# Designing a minibinder against a GreA/GreB C-terminal domain-containing protein

Our target was the transcription elongation factor GreA/GreB C-terminal domain-containing protein from Actinomycetes.

Target sequence: MRAEGDQEDWTRHRREVFEAKEQALQAAREAEHEKATAMIREAVARYQAAGIAPVALRARPYRGNGTIRTSLTGWYLKQDRSLAVDDQGRYYVMRVDGSLVARLRGATPEPGMAPLIVGRGARDGDTFRLEELLEMRLQDPVTA

Starting binder: QEMTLEELRRELRAGRAAMREFRRAIRRVASQGGEASRRRLRELLERFREFLEFFREVEEEYRRRSQ

Here is the predicted structure of the unmutated complex.
Amino acid sequence: MRAEGDQEDWTRHRREVFEAKEQALQAAREAEHEKATAMIREAVARYQAAGIAPVALRARPYRGNGTIRTSLTGWYLKQDRSLAVDDQGRYYVMRVDGSLVARLRGATPEPGMAPLIVGRGARDGDTFRLEELLEMRLQDPVTA
Amino acid sequence: QEMTLEELRRELRAGRAAMREFRRAIRRVASQGGEASRRRLRELLERFREFLEFFREVEEEYRRRSQ
Repeated sequence: MRAEGDQEDWTRHRREVFEAKEQALQAAREAEHEKATAMIREAVARYQAAGIAPVALRARPYRGNGTIRTSLTGWYLKQDRSLAVDDQGRYYVMRVDGSLVARLRGATPEPGMAPLIVGRGARDGDTFRLEELLEMRLQDPVTA
Repeated sequence: QEMTLEELRRELRAGRAAMREFRRAIRRVASQGGEASRRRLRELLERFREFLEFFREVEEEYRRRSQ
């Protein structure tokens, strides 16, 4: 049986370990985002030099059919138009809430954390390295 | 997850309010002259047509579920 002081020490230690793990995970996500953002900025510079014009980006609603106008201009990364980037290196999942108001006024997703591996957790054939996707779009841009 | 009847009612109310605001915007642009104004008007009308398709879908769903 633990004494009262030992139980409190064990509880404090567990909390400290949990918090440290949480901070390390956050730092890793931020580092990945910074590296991915730099890759996106470099790729966008190449798109512009190659004369690949940005397009008006549309998003898909979480529910229902059709697409929703956004205020974004940029380049789609995938043929299904589910992912896009802008000229400042921001990364977007092109999904929005498809309310009636959004279908009339439009809706714009917030930029997300850019990953180095796109589609993680999907089937193997649907997972890409960000660098590979960016290069593919240089060779084969997705139109509006 | 399907919307509740109350959520559908709220969507329709917001949609009607948005329609009123949008009609005012159309009238404002229509009262302006020039090619830029005509281009803007065409854009607004196309958006309104697209919106009406979805609005009717929500109306039909509400009517069906409220029977």

Every structure and outcome here was computed, and none was measured in an experiment.

## The binder's N-terminus and the target's leucines

We begin with E2P, in the binder's opening loop, where Glu2 only grazed the target's Arg63. This variant ranked higher than the start and became the working design. Pro2 made no lasting contact, and binder Gln1 lost its backbone hydrogen bond to Arg63. Elsewhere, binder Glu11 gained a salt bridge to Arg63 and packed against target Leu100, while binder Phe54 traded target Asn65 for Leu100. Proline restricts the backbone, so it may have helped indirectly by reshaping the loop.

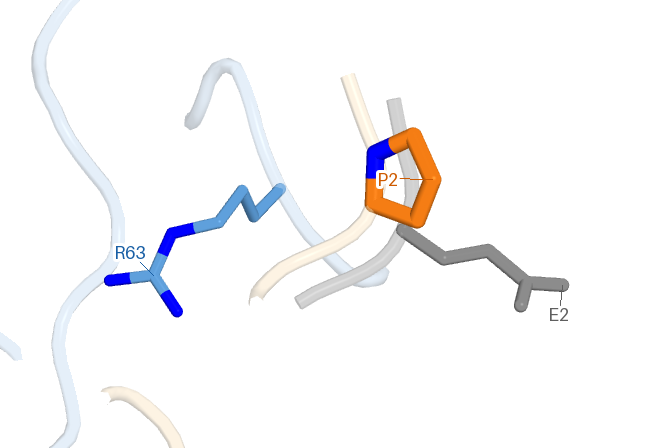
E2P beside target Arg63, with the old side chain in gray, the new one in orange and target residues in blue. Dashes in these pictures mark polar contacts in a single prediction; the text counts only contacts that most of the models share.

M19L took us into the binder's first helix, where Met19 brushed the target's Leu104. The ranking fell far lower, and no reliable bound arrangement emerged. Perhaps branched leucine fitted poorly where flexible methionine had sat, but so faint a contact hardly explained the drop.

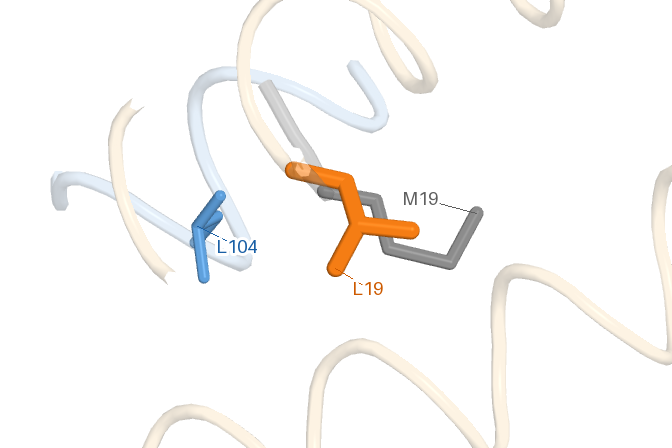
M19L near target Leu104.

On the second helix, F51Y added a hydroxyl to Phe51, whose ring lay against the target's Leu100 and Leu104. It ranked far lower than the working design, and the binder could not be placed with confidence. A likely reason was the cost of burying a polar group between leucine side chains, which offer it no hydrogen-bond partner.

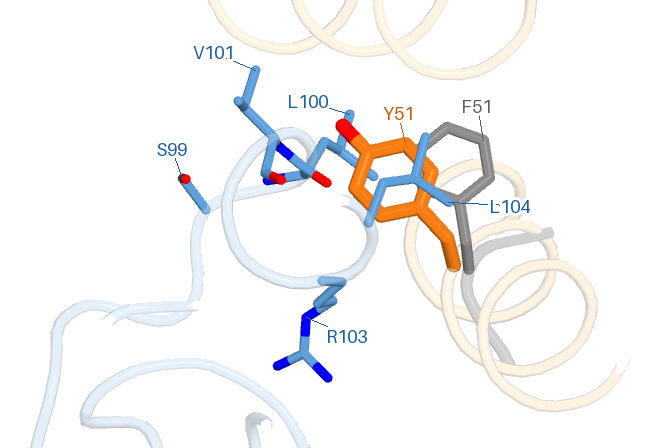
F51Y laid onto the earlier design's pose, among target Leu100, Leu104 and their neighbors.

One turn along, F55Y made the same change at Phe55, which rested on target Leu100. The ranking hardly moved, so we kept phenylalanine. Tyr55 still met Leu100, suggesting that this site had room for a hydroxyl.

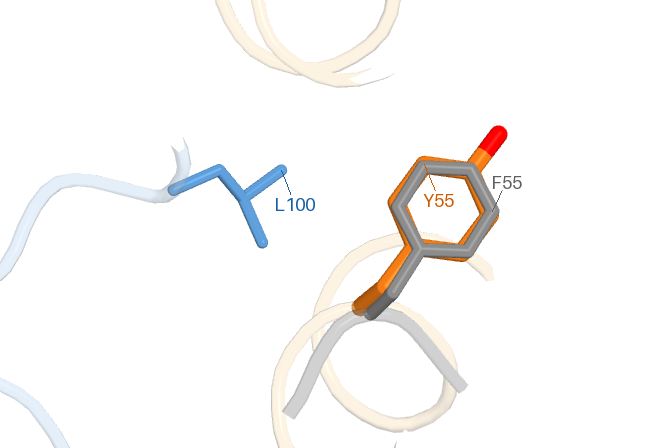
F55Y next to target Leu100.

## Around the target's Arg105, Arg63 and Leu100

E21H replaced Glu21, a first-helix residue that formed a salt bridge with the target's Arg105. This one ranked far lower, with no dependable model of the complex. Histidine is mostly uncharged, and its ring may have been unable to present a polar atom where the arginine needed it.

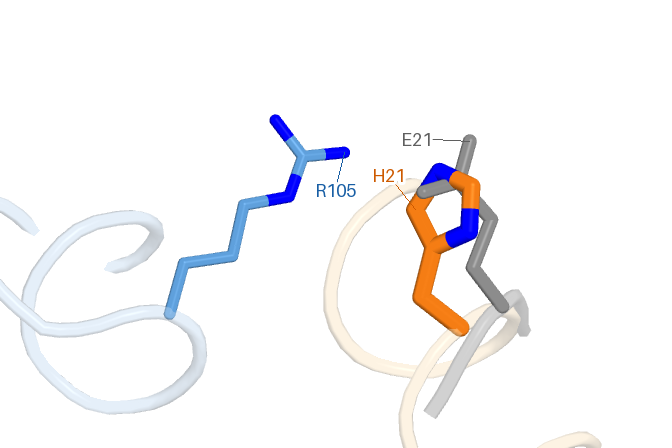
E21H laid onto the earlier design's pose, beside target Arg105.

Back in the loop, M3F put a ring in place of Met3, which leaned on target Arg63. The variant ranked about level and was set aside. Phe3 kept that contact, while the salt bridge to Arg63 passed from binder Glu11 to binder Glu7, apparently an even exchange.

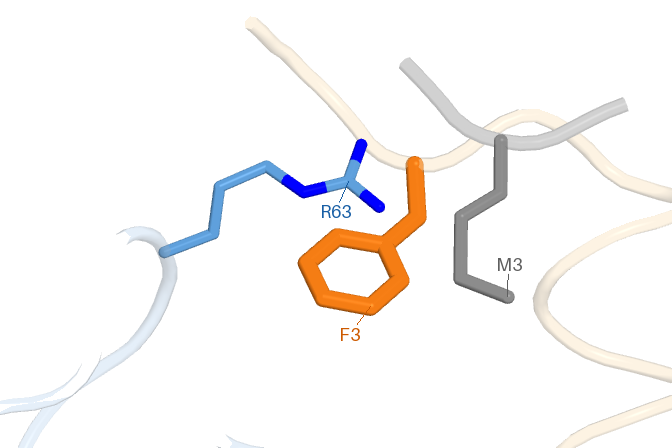
M3F alongside target Arg63.

V58Y enlarged Val58, a second-helix residue touching the target's Leu100. It ranked higher, and Tyr58 joined Pro2 in the working design. The tyrosine also packed against Leu100. Meanwhile, binder Phe54 moved from Leu100 back to target Asn65, and binder Glu11 gave up its Leu100 packing and its salt bridge to target Arg63. The broad ring may have covered the leucine well enough to outweigh those losses.

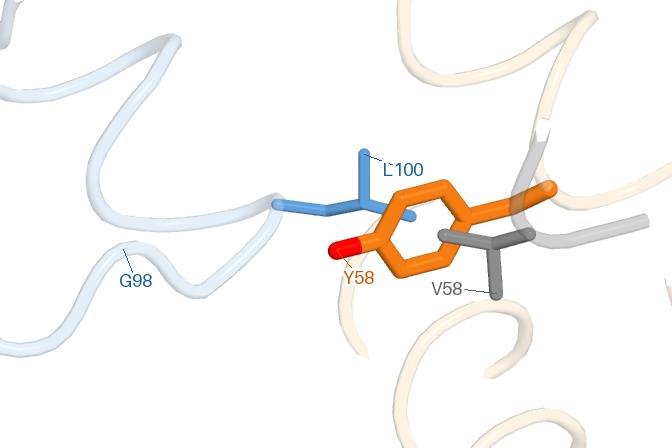
V58Y with target Gly98 and Leu100.

E21Q brought us back to Glu21 and its salt bridge with target Arg105. The ranking was essentially unchanged, and glutamate stayed. Gln21 made a hydrogen bond to the same arginine. Set this beside the histidine result: glutamine also lacks the charge, but keeps glutamate's shape and reach, so a well-placed polar group probably mattered more than charge itself.

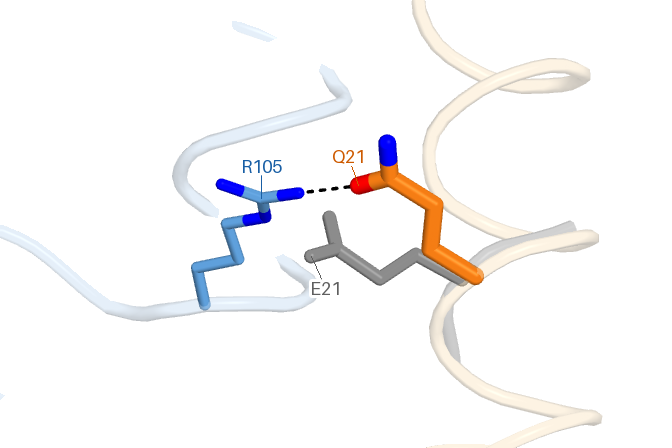
E21Q facing target Arg105.

## Near the target's Arg103, Arg58 and Arg63

F54L removed the ring of Phe54, which sat on the second helix against the target's Asn65 and Arg103. The variant ranked far lower. Leu54 touched target Leu100 and Arg103, and binder Ala18 lost its packing against target Val101. Those changes suggested a shift in how the helices sat, without establishing the cause of the drop.

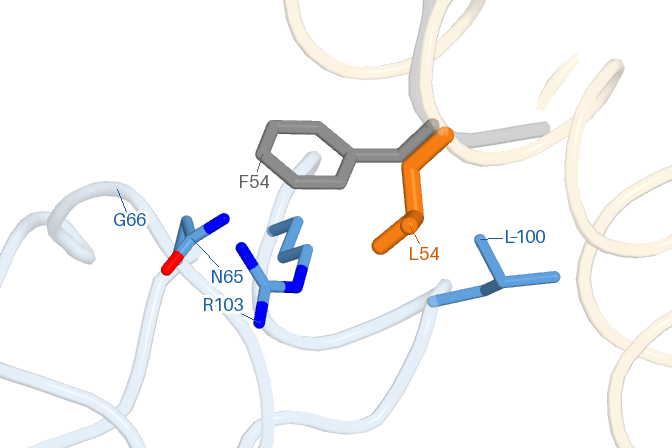
F54L among target Asn65, Gly66, Leu100 and Arg103.

F54P replaced the same ring, in contact with target Asn65 and Arg103, with proline. It ranked about the same as the working design, which kept Phe54. Pro54 held on to Arg103, and binder Ala18 again parted from target Val101. So neither losing the ring nor losing that alanine contact could by itself explain the leucine result. Proline usually strains a helix, and the contacts did not reveal why it was tolerated.

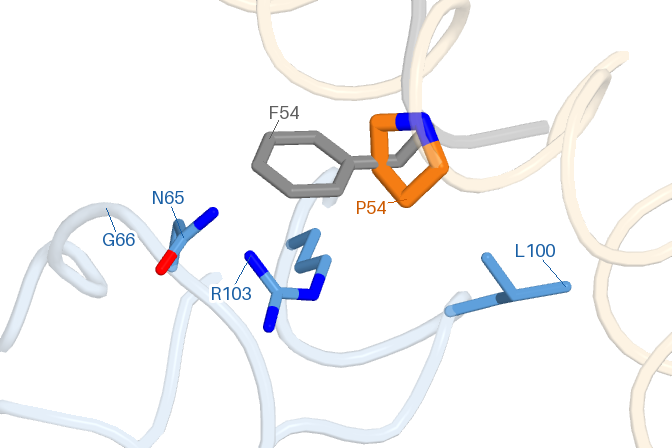
F54P among target Asn65, Gly66, Leu100 and Arg103.

E50A trimmed the second helix's Glu50, which in the working design only skimmed target Arg58. The ranking held steady, and the substitution was not adopted. Ala50 had no persistent partner, and binder Phe54 lost touch with target Asn65. In this setting, the glutamate seemed to contribute little.

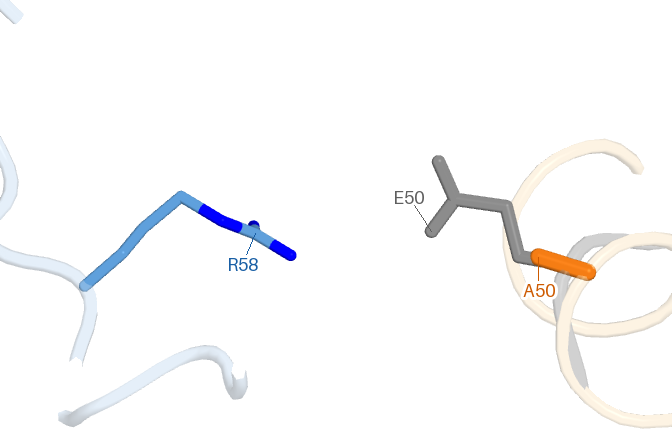
E50A near target Arg58.

E7D shortened Glu7 on the first helix, by then salt-bridged to the target's Arg63. It ranked roughly even, leaving the working design as it was. Asp7 made no stable contact, presumably for lack of reach, so that bridge looked dispensable.

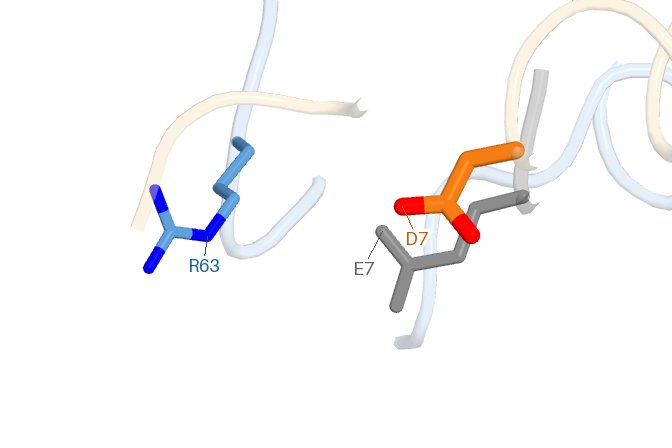
E7D near target Arg63.

## Across both binder helices

Next came R23E+E43D+F48L+F54P. Arg23 on the first helix and Glu43 on the second had no regular target partners, Phe48 grazed target Leu104, and Phe54 lay against target Asn65 and Arg103. The combination ranked higher, and all four substitutions entered the working design.

Asp43 formed a salt bridge with the target's Arg69, as did binder Glu50. Glu23 stayed out of contact, Leu48 still only grazed Leu104, and Pro54 packed against target Leu100 and Arg103, while binder Ala18 lost target Val101. The acids may have eased repulsion between Arg69 and the binder's nearby Arg47. But proline alone had been neutral and the other changes were never isolated, so no single substitution could take the credit.

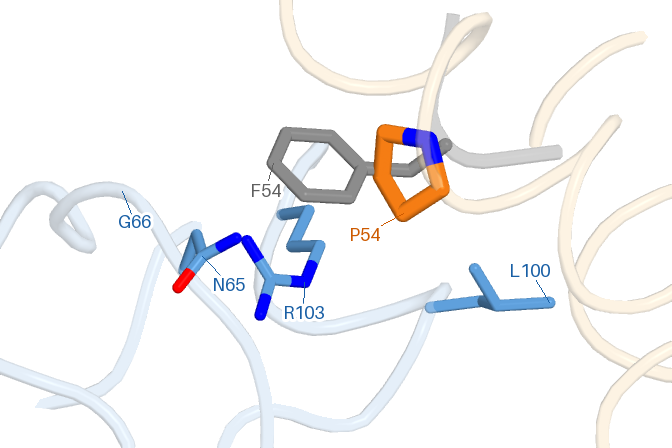
F54P from the combined variant, with target Asn65, Gly66, Leu100 and Arg103.

A25E placed an acid on the first helix at Ala25, which had no lasting contact with the target. The variant ranked on a par with the working design and was not kept. Glu25 found no partner either. Binder Pro54 slipped off target Leu100, apparently at little cost.

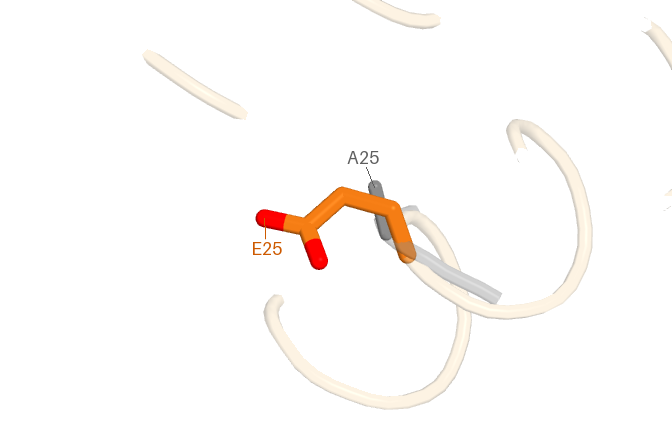
A25E, with no target residue close enough to draw.

Next door, R24A removed the charge of Arg24, another residue without a steady target partner. There was no real change in rank, and arginine remained. Ala24 was equally unengaged, consistent with a position outside the interface.

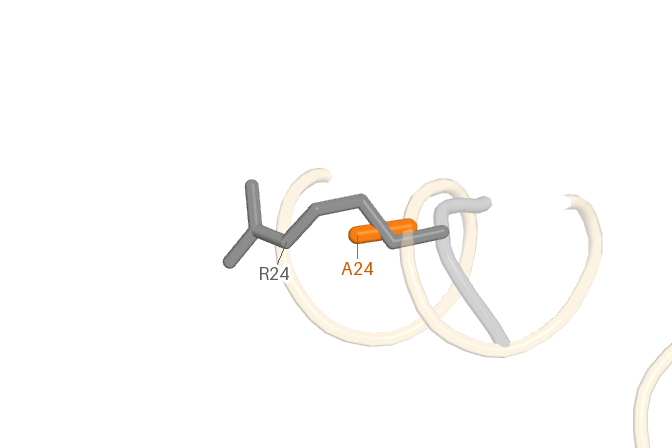
R24A, with no target residue within drawing range.

Now consider E11D+E46R+L48I+P54L. On the first helix, Glu11 packed against target Ser99 and hydrogen-bonded to the backbone of target Leu100. On the second, Glu46 and Leu48 lightly touched the target's Arg69 and Leu104, respectively, and Pro54 met its Leu100 and Arg103. Together, the substitutions ranked far lower.

Asp11 preserved the old contacts and added packing against Leu100. Arg46 had no steady partner, while Ile48 and Leu54 touched what their predecessors had. Binder Glu50, however, lost its salt bridges to target Arg58 and Arg69. A new positive charge near those arginines may have upset the pairing, and leucine at 54 had already fared badly alone. Either could have contributed.

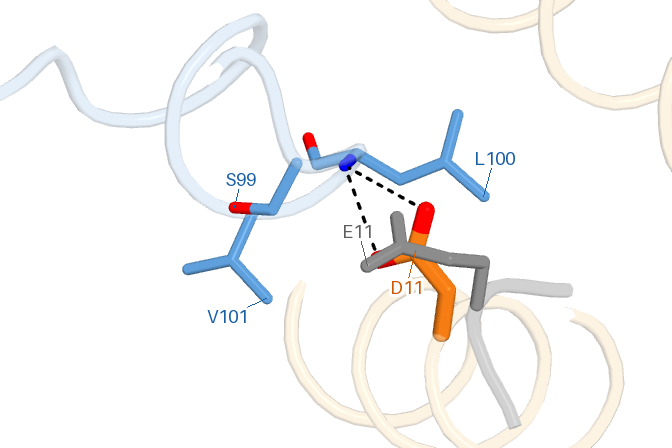
E11D from the combined variant, beside target Ser99, Leu100 and Val101.

F22V shrank Phe22, which reached from the first helix to the target's Leu104. It ranked much the same, so phenylalanine stayed. Val22 maintained the contact, suggesting that a smaller nonpolar side chain was enough.

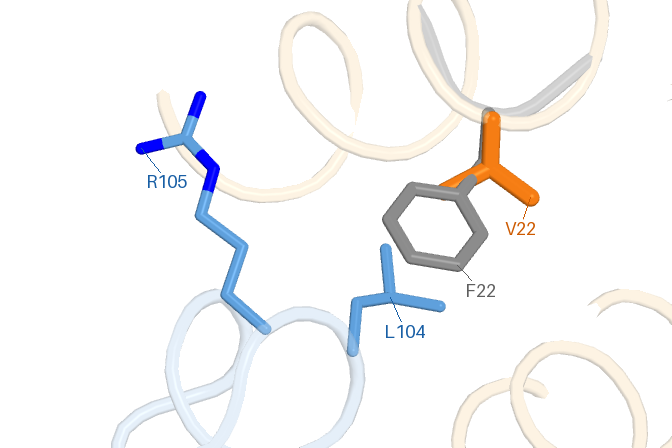
F22V near target Leu104 and Arg105.

E11M+E21Y+F51Q+F55Y also spanned both helices. Glu11 had engaged target Ser99 and the Leu100 backbone, and Glu21 had paired with target Arg105. Phe51 had covered target Leu100 and Leu104, with Phe55 also against Leu100. This variant ranked far lower and gave no trustworthy pose from which to read contacts. F55Y had been harmless alone, so suspicion fell on the polar residue at 51, the ring at 21 and the loss of a hydrogen-bonding side chain at 11, though their effects could not be separated.

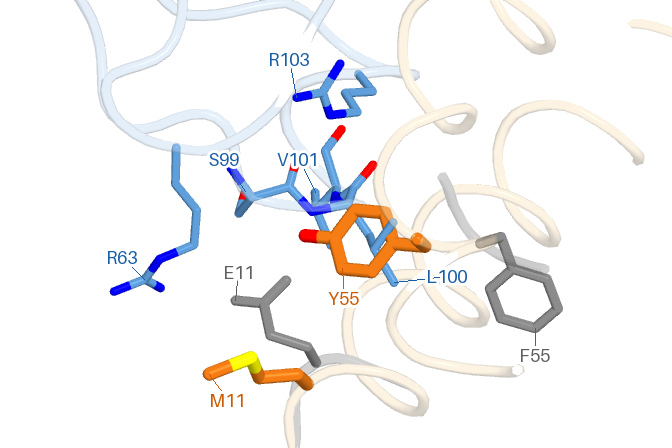
E11M and F55Y laid onto the earlier design's pose, with target Arg63, Ser99, Leu100, Val101 and Arg103.

## The interface as a whole

The best design carried E2P+R23E+E43D+F48L+F54P+V58Y. It ranked far higher than the start, and its interface was predicted with confidence.

Final binder: QPMTLEELRRELRAGRAAMREFERAIRRVASQGGEASRRRLRDLLERLREFLEPFREYEEEYRRRSQ

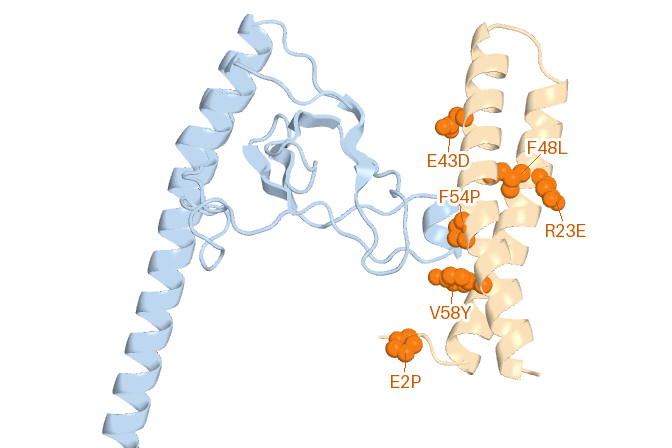
The final complex, with the target in pale blue, the binder in pale orange and side chains that differ from the start as orange spheres.

So what did this target want? The predictions favored a nonpolar cover for its Leu100 and Leu104, centered on phenylalanine at binder position 51. Around it, they preferred tyrosine to valine at 58, and accepted phenylalanine or tyrosine at 55, phenylalanine or valine at 22, and phenylalanine or proline at 54.

Beyond that patch, the favored design met the target's arginines with acids: binder Asp43 and Glu50 at Arg69, Glu50 also at Arg58, and Glu21 at Arg105, where glutamine served about as well. Binder Glu11 and Arg47 hydrogen-bonded to the target backbone at Leu100 and Leu104, respectively.

In the binder, the predictions argued against a polar group at 51, histidine at 21, leucine at 19 or 54 and, less certainly, a positive charge at 46. What they favored was keeping the target's leucines covered and giving its nearby arginines well-placed polar partners.